# Editing a minibinder against a Clostridium tyrosine kinase

The target, a Clostridium CpsD/CapB family tyrosine-protein kinase: MLRSVSKIKNLKFKVVEQFRGLRTNIEFSSLGYEVKSIVVTSSKPFEGKSTIVSNLAVTMTSSGKRVVIVDCNFRRPTIHTMFSLSNSKGLTNILLQGRKIEDTVIKTCIPNLYVIPSGPLNPNSSELLGSIKMKEILNELTNDFDMVLIDAPSVLYISDAQILSALAQGTIIVTAYGKLDKNELLSSKEKIENVGGKILGVVINKIPNINNSNHGDCYKQKIEK

Our starting minibinder: MSEEERRKLKKKIKKELKKVLKKYPEYLSEIEVHIGKDGGILIILYVSDDTSLERFLEIVDEVEKVLKEVSGKPPDGFFLFIRLR

A model of the two together, with the target as the first chain:
């Protein structure tokens, strides 16, 4: 627990200007409509997408936005770990058991930053991502928050991110620079576009150790002011 | 890195990128460069929505080449965000 807080401080300070640039570009890129929901995915696992999601979310709250991260990576959820939160209740409980969104959203120790964890893994969870219920959840979140960031699994091997990209207003593909593969990126782009997903762009990351970020313990952060 | 050093590096990166990227009609002639006090770099480029993947990857390779040529700094990594318009 205490080591996690130390890591968060170090990573946050090292990349703050980069994430501020990313936030400003996303917020002030005039496209004729407001983007309030963004799926963040990758071609393959372990390309840094959850770290990009979490740091972008934190940075957006510093501009005064209310931000919620929805962890849709049911098989390898990491968002709850990054914010030292329980994963005992989450999106699977809303989808499968009718739990209310307001009872499931967790306020983090970072002001204006909220998380819906994935929840316990259930074999039927992925099938419900294309459901009317998921569409209703996303609609409610975009009404209640200024930005909904969706941490999706990689797009090449299962359809979850593809399905989510059809529901969200934009999609960002993250790839690690050393893992950039022409055919994999093409396949990822095609899968998203084939369902009407809007690709905002591709983030190519060559920052070492970005996957080790953690946003800390709320108790530790309050004491340390 | 001092603010003056960051400003000079930013201008040099922008100048070199504009020079090498102008041969690509898909490049929409907009570049943002952000450099943190730690020396970390974010490049934001805009390319047309219909850019072929082959051309997209050529642009990525050109950016990395420019960063290697103009950077005399310790390796601290970079982000490249290529927006589709």
């Amino acid at each position: 627990m205490l080591r996690s807080v130390s890591k968060i401080k170090n990573l946050k300070f090292k990349v703050v200007e980069q994430f501020r640039g990313l936030r400003t570009n996303i917020e002030f890129s005039s496209l004729g409509y407001e983007v309030k929901s963004i799926v963040v995915t990758s071609s393959k696992p372990f390309e840094g997408k959850s770290t990009i999601v979490s740091n972008l979310a934190v940075t957006m709250t510093s501009s005064g936005k209310r931000v919620v991260i929805v962890d849709c990576n049911f098989r390898r959820p990491t968002i709850h770990t990054m914010f030292s939160l329980s994963n005992s209740k989450g999106l699977t409980n809303i989808l499968l058991q009718g739990r209310k969104i307001e009872d499931t959203v967790i306020k983090t120790c970072i002001p204006n930053l909220y998380v819906i964890p994935s929840g316990p893994l259930n074999p039927n969870s992925s099938e419900l991502l294309g459901s009317i219920k998921m569409k209703e959840i996303l609609n409610e979140l975009t009404n209640d928050f200024d930005m909904v960031l969706i941490d999706a699994p990689s797009v090449l091997y299962i359809s979850d991110a593809q399905i989510l990209s059809a529901l969200a207003q934009g999609t960002i593909i993250v790839t690690a620079y050393g893992k950039l593969d022409k055919n994999e990126l093409l396949s990822s782009k095609e899968k998203i576009e084939n369902v009407g997903g809007k690709i905002l762009g591709v983030v190519i990351n060559k920052i070492p150790n970005i996957n080790n970020s953690n946003h800390g313990d709320c108790y530790k952060q309050k004491i340390e002011k | 890195m001092s603010e003056e050093e960051r400003r000079k590096l930013k201008k040099k990166i922008k100048k070199e990128l504009k020079k090498v990227l102008k041969k690509y009609p898909e490049y929409l002639s907009e570049i943002e460069v952000h450099i943190g006090k730690d020396g970390g770099i974010l490049i934001i480029l805009y390319v047309s929505d219909d850019t072929s993947l082959e051309r997209f990857l050529e642009i990525v390779d050109e950016v990395e080449k420019v960063l290697k040529e103009v950077s005399g700094k310790p390796p601290d990594g970079f982000f490249l965000f290529i927006r589709l318009r």

Let's begin with the site. The binder's third strand pairs with the target's backbone from L200 to K206. On one side, the binder's sheet covers the target helix bearing Q18, L22 and N25. On the other, its second helix meets target Y177, K182 and L185.

Every structure and binding effect here comes from computation, with nothing measured. Each round makes replacements in the best binder so far, which we'll call the template.

## Round 1: H to Y at position 34

Binder H34, on the first strand, rests against target G21. With tyrosine there, the modelled interaction gets stronger, and we keep it.

The contact is still G21. Glycine leaves an exposed patch of helix that a larger ring may cover better.

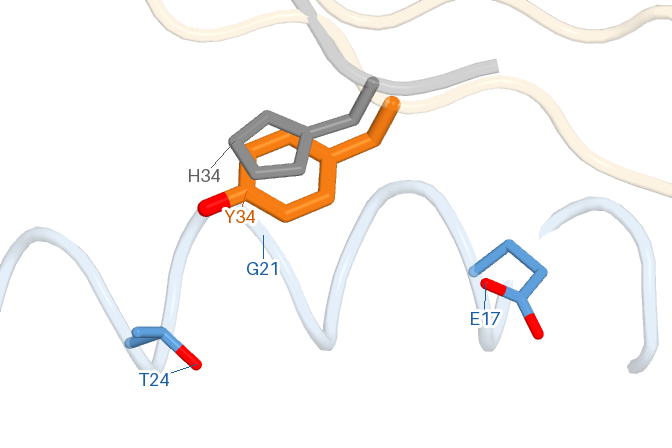
H to Y at position 34 beside target E17, G21 and T24, with the old side chain gray, the new one orange and target residues blue. The close-ups each come from a single predicted structure, whose polar contacts are dashed; the text goes by what most predictions agree on, which may be fewer bonds.

## Round 2: E to V at position 32, G to A at 36, E to D at 64, F to L at 81

Binder E32 and E64 hydrogen-bond to target N25 and Y177, respectively. Binder G36 grazes target E17, while F81 sits among target L22, I172 and G201 to V203.

The modelled interaction gets much weaker, and no reliable placement emerges. Losing a polar partner for N25 and shrinking a well-packed ring are both plausible causes.

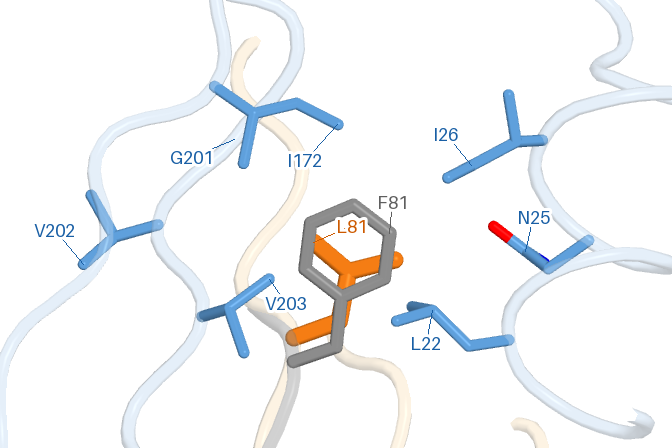
F to L at position 81, with target L22, I172 and V203 among its neighbors.

## Round 3: K to E at position 37, L to V at 80, F to Y at 81

Binder K37 has no stable partner, L80 meets target I204 through backbone and side chain, and F81 occupies the pocket by target L22. Together, these replacements make the modelled interaction far weaker.

Binder E37 brushes target F13, V80 holds I204, and Y81 trades target I172 for N25. A hydroxyl may suit this greasy pocket poorly, though it isn't tested alone.

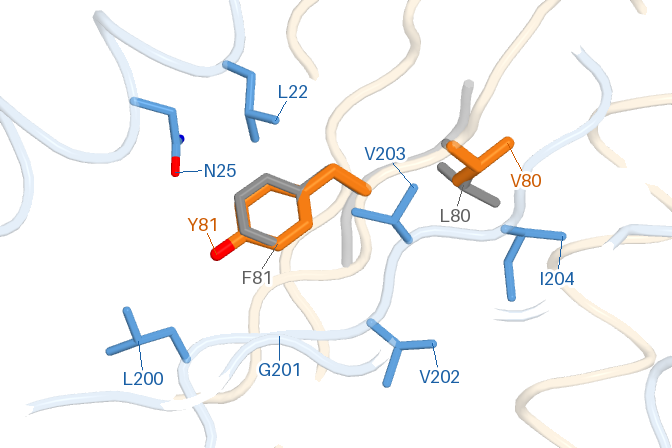
F to Y at position 81 and L to V at 80, near target L22, N25 and I204.

## Round 4: D to I at position 38, L to M at 80, R to L at 83, L to E at 84

Binder D38 skims target K14, and L80 lies on target I204. Binder R83 hydrogen-bonds to target N25, S29 and L200, while L84 covers target I199.

We get a much weaker modelled interaction, with no dependable pose. Leucine cannot make arginine's side-chain hydrogen bonds, and glutamate brings charge to a hydrophobic spot; either could contribute.

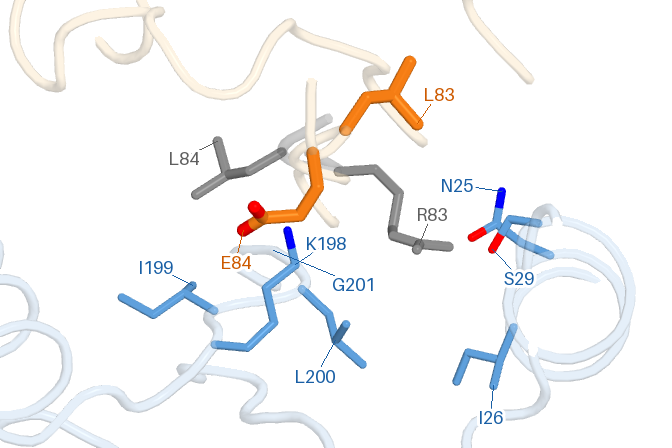
R to L at position 83 and L to E at 84, overlaid on the template's pose near target N25, S29 and I199.

## Round 5: L to V at position 80

Here only binder L80, the partner of target I204, changes. The modelled interaction gets weaker.

Valine keeps both contacts with I204, but hydrogen bonds to target N25 and Y177 disappear elsewhere. Perhaps the shorter side chain lets the binder settle differently.

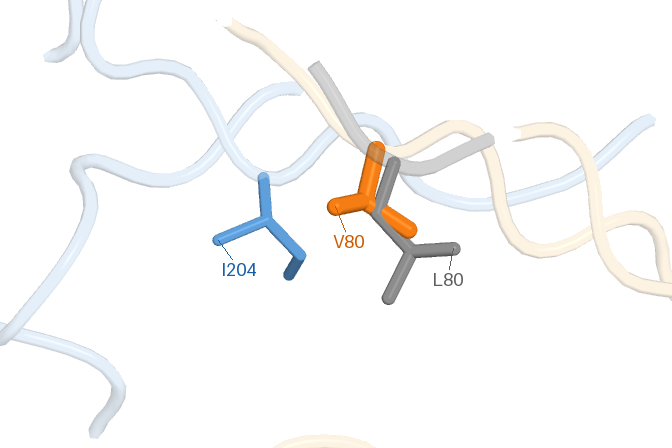
L to V at position 80, opposite target I204.

## Round 6: K to Q at position 37, F to I at 81

Binder K37 lacks a steady contact, whereas F81 nestles against target L22, I172 and V203. This pair leaves the modelled interaction far weaker, without a trustworthy pose.

Position 81 is the likelier cause: leucine, tyrosine and isoleucine all accompany large losses, suggesting that the pocket prefers a flat, nonpolar ring.

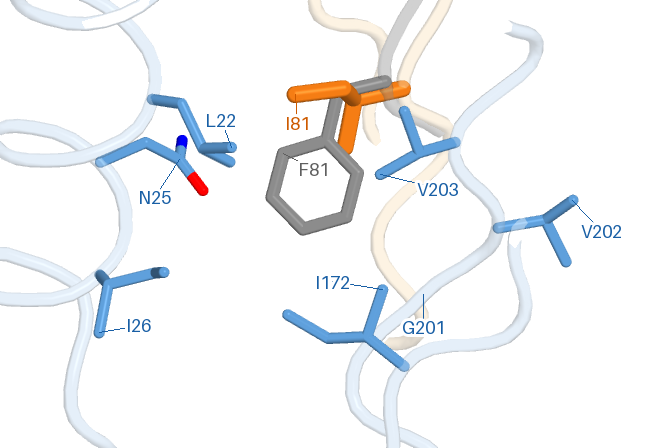
F to I at position 81, near target L22, I172 and V203.

## Round 7: I to R at position 41, I to V at 44

On the binder's second strand, I41 just reaches target Q18, and I44 leans on target N25. The modelled interaction weakens sharply.

Both new residues keep those contacts, while binder R83 loses its bond to the backbone of target L200. These small shifts don't explain so large a drop.

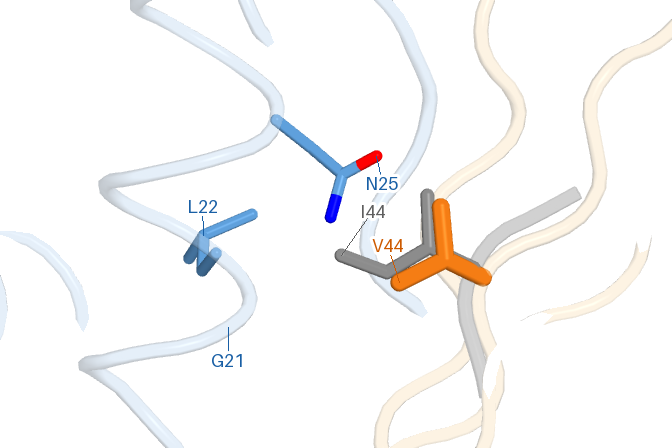
I to V at position 44, beside target G21, L22 and N25.

## Round 8: G to S at position 36, I to V at 41, E to D at 64, F to L at 79

Binder G36 and I41 lightly touch target E17 and Q18, and E64 bonds to target Y177. Binder F79 contacts target Q18, I52, V203 and N205. The modelled interaction gets stronger, and all four enter the template.

Binder S36 and V41 now hydrogen-bond with Q18. Binder D64 keeps Y177 and adds a salt bridge to target K206, while L79 meets target F19, N205 and I207. The added polar contacts may help, but we cannot divide the credit.

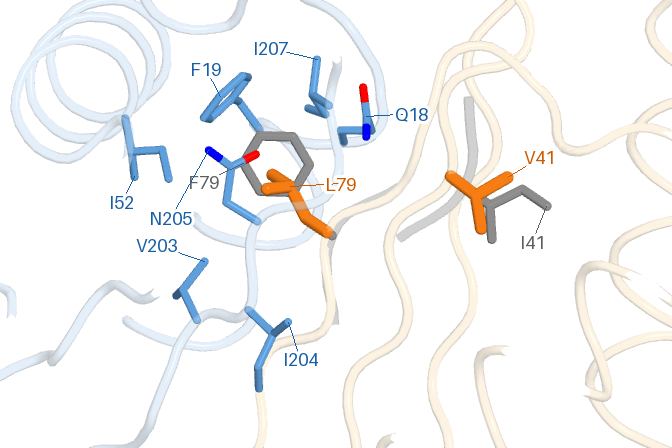
F to L at position 79 and I to V at 41, near target Q18, F19, N205 and I207.

## Round 9: L to V at position 80, I to F at 82

Binder L80 and I82 both press on target I204, pairing with the backbone at I204 and V202. The result is a weaker modelled interaction.

Those contacts survive, but binder D64 loses target Y177. Since valine is unfavorable alone, we learn little about the phenylalanine.

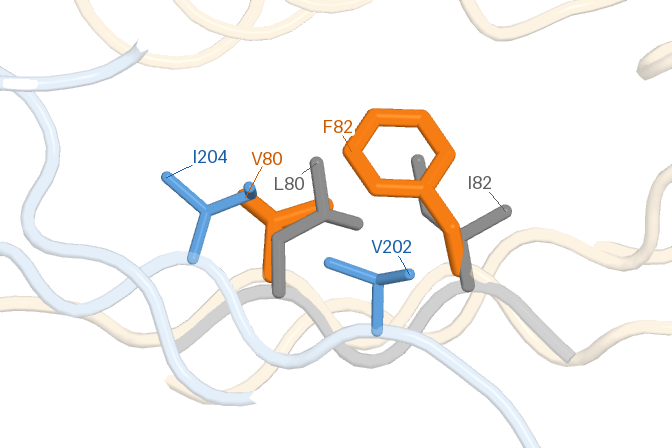
I to F at position 82 and L to V at 80, facing target V202 and I204.

## Round 10: L to Q at position 53, L to Y at 84

Binder L53 lies against target K182, L185 and L186; L84 covers target I199 and pairs with L200. The modelled interaction strengthens, so both replacements carry forward.

Binder Q53 keeps the same neighbors, while Y84 reaches target K189 and G201 as well as I199. Binder D49 also no longer sits near the like-charged target E193. Broader packing and less repulsion could each help.

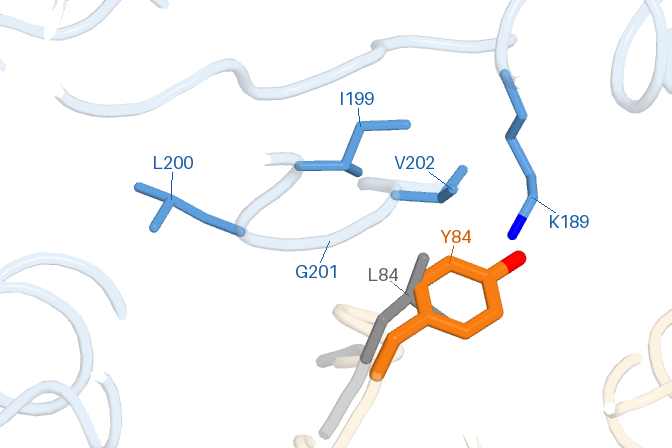
L to Y at position 84, near target K189, I199 and G201.

## Round 11: K to E at position 37, V to P at 41

Binder K37 has no regular partner, and V41 bonds through its backbone to target Q18. The modelled interaction is essentially unchanged, and the template stays.

Binder E37 finds no steady partner either, and P41 preserves the bond, presumably through its carbonyl, which proline retains.

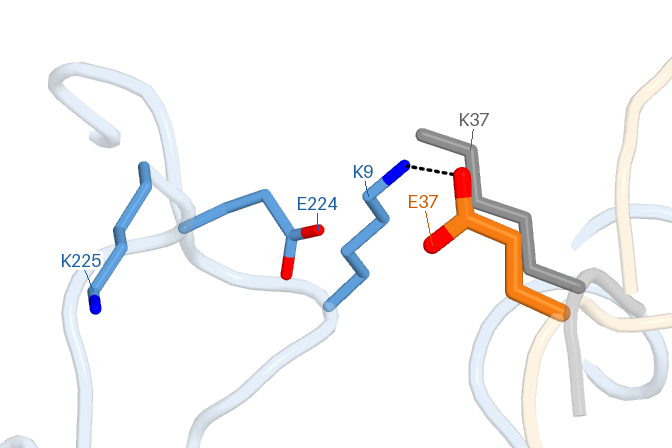
K to E at position 37, with target K9, E224 and K225.

## Round 12: E to Y at position 54, L to K at 79

Binder E54 forms a salt bridge with target K182, and L79 touches target F19, N205 and I207. With these replaced, the modelled interaction gets weaker.

Binder Y54 only grazes K182, and K79 swaps I207 for target I52. The lost charge pair and a lysine among hydrophobic neighbors are both likely costs.

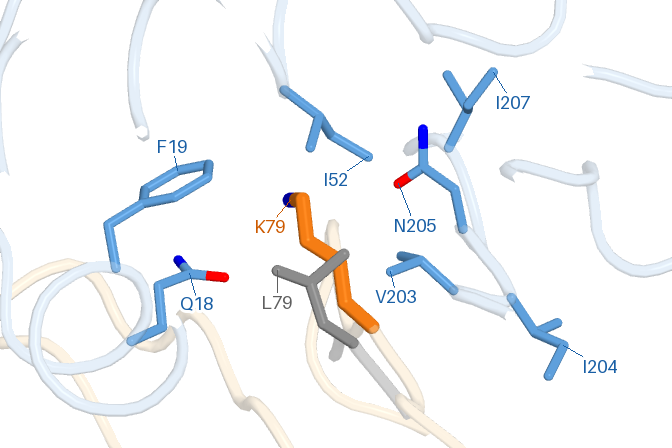
L to K at position 79, near target F19, I52, N205 and I207.

## Round 13: F to S at position 56, D to S at 76

Binder F56 spans target L185, V202 and I204, while D76 skirts target K14 and K206 to P208. This gives a weaker modelled interaction.

Binder S76 remains peripheral, and S56 makes no lasting contact. Uncovering that hydrophobic patch is the probable cause.

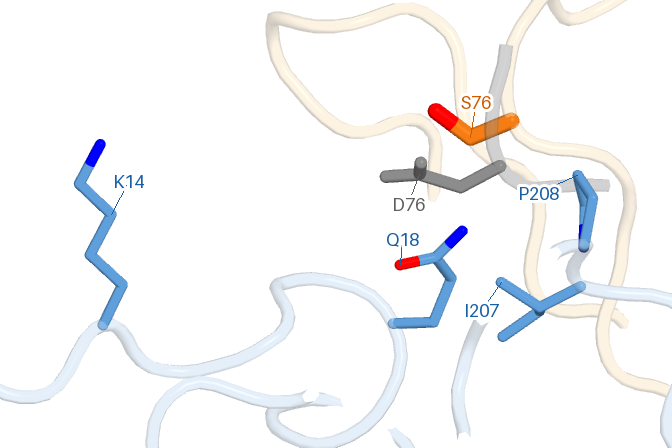
D to S at position 76, with target K14, Q18, I207 and P208.

## Round 14: S to Y at position 36, G to S at 77, F to L at 78

Binder S36 now rests on target E17, G77 brushes target Q18 and K206 to P208, and F78 pairs with K206. The modelled interaction gets stronger, and this becomes the template.

Binder Y36 covers E17 and Q18, S77 hydrogen-bonds to Q18 through backbone and side chain, and L78 keeps K206 while touching target Y177. Together they may outweigh lost contacts, including binder Y34's with target G21.

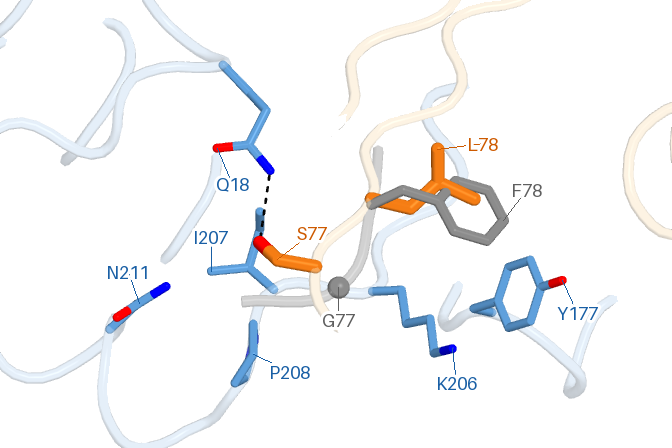
F to L at position 78 and G to S at 77, near target Q18, Y177, K206 and P208.

## Round 15: F to V at position 56, S to M at 71, L to V at 80

Binder F56 covers target L180, L185 and V202, S71 has no consistent contact, and L80 meets target I204. The modelled interaction weakens.

Binder V56 scarcely reaches L185, M71 finds no partner, and V80 retains I204. Position 56 seems to need bulk, although the valine at 80 could account for the loss too.

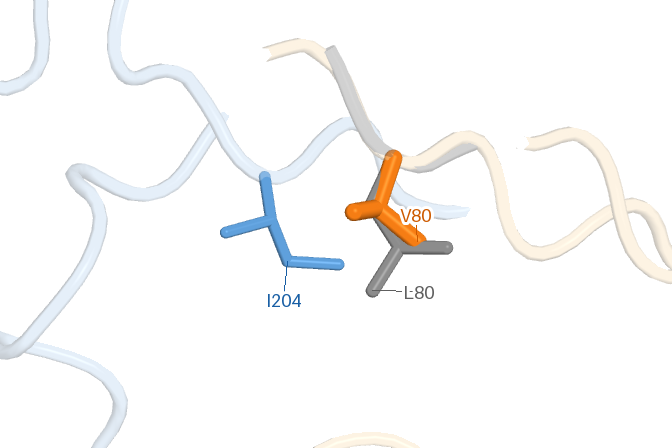
L to V at position 80, next to target I204.

## Round 16: E to Q at position 32, D to E at 50, R to K at 83

Binder E32 hydrogen-bonds to target N25, R83 to target N25 and S29, and D50 has no steady partner. These conservative replacements make the modelled interaction weaker.

Binder Q32 keeps its bond and E50 stays unengaged, but K83 holds only N25's backbone, and binder Y46 loses N25. Lysine probably cannot match the reach of arginine's branched tip.

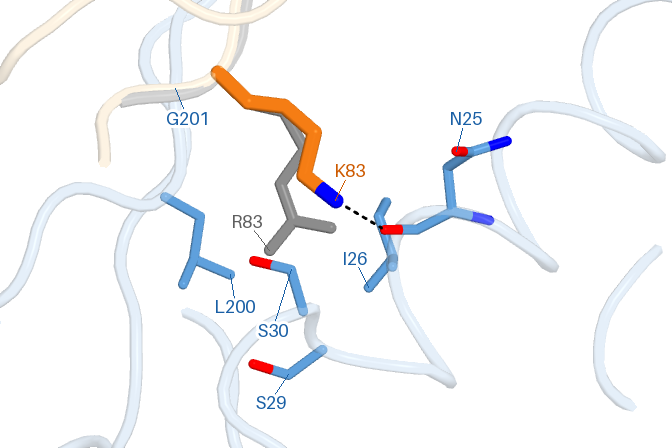
R to K at position 83, near target N25 and S29.

## What this target wants

The best design combines rounds 1, 8, 10 and 14. Its modelled interaction is far stronger than the starting binder's, with a confidently predicted interface.

Its sequence: MSEEERRKLKKKIKKELKKVLKKYPEYLSEIEVYIYKDGGVLIILYVSDDTSQERFLEIVDEVDKVLKEVSGKPPDSLLLFIRYR

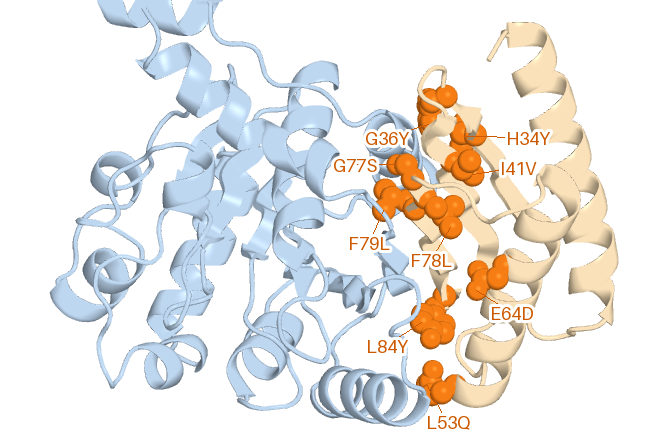
The final complex, with the target pale blue, the binder pale orange and side chains that differ from the start as orange spheres.

The predictions favor a binder strand, positions 78 to 84, paired with the target's backbone. It carries leucine at 79 and 80, phenylalanine at 81 for the pocket by target L22, and tyrosine at 84 over target I199. A large hydrophobic residue at binder position 56 covers target L185 and V202.

Around that core, they favor polar partners: binder E32, Y46 and R83 for target N25, binder S77 for target Q18, and acids at binder positions 54 and 64 for target K182 and Y177. Tyrosines at 34 and 36 suit the first strand.

They disfavor valine at 80 and, on evidence from combined replacements, shrinking 56, putting charge at 79 or 84, or giving up F81 or R83.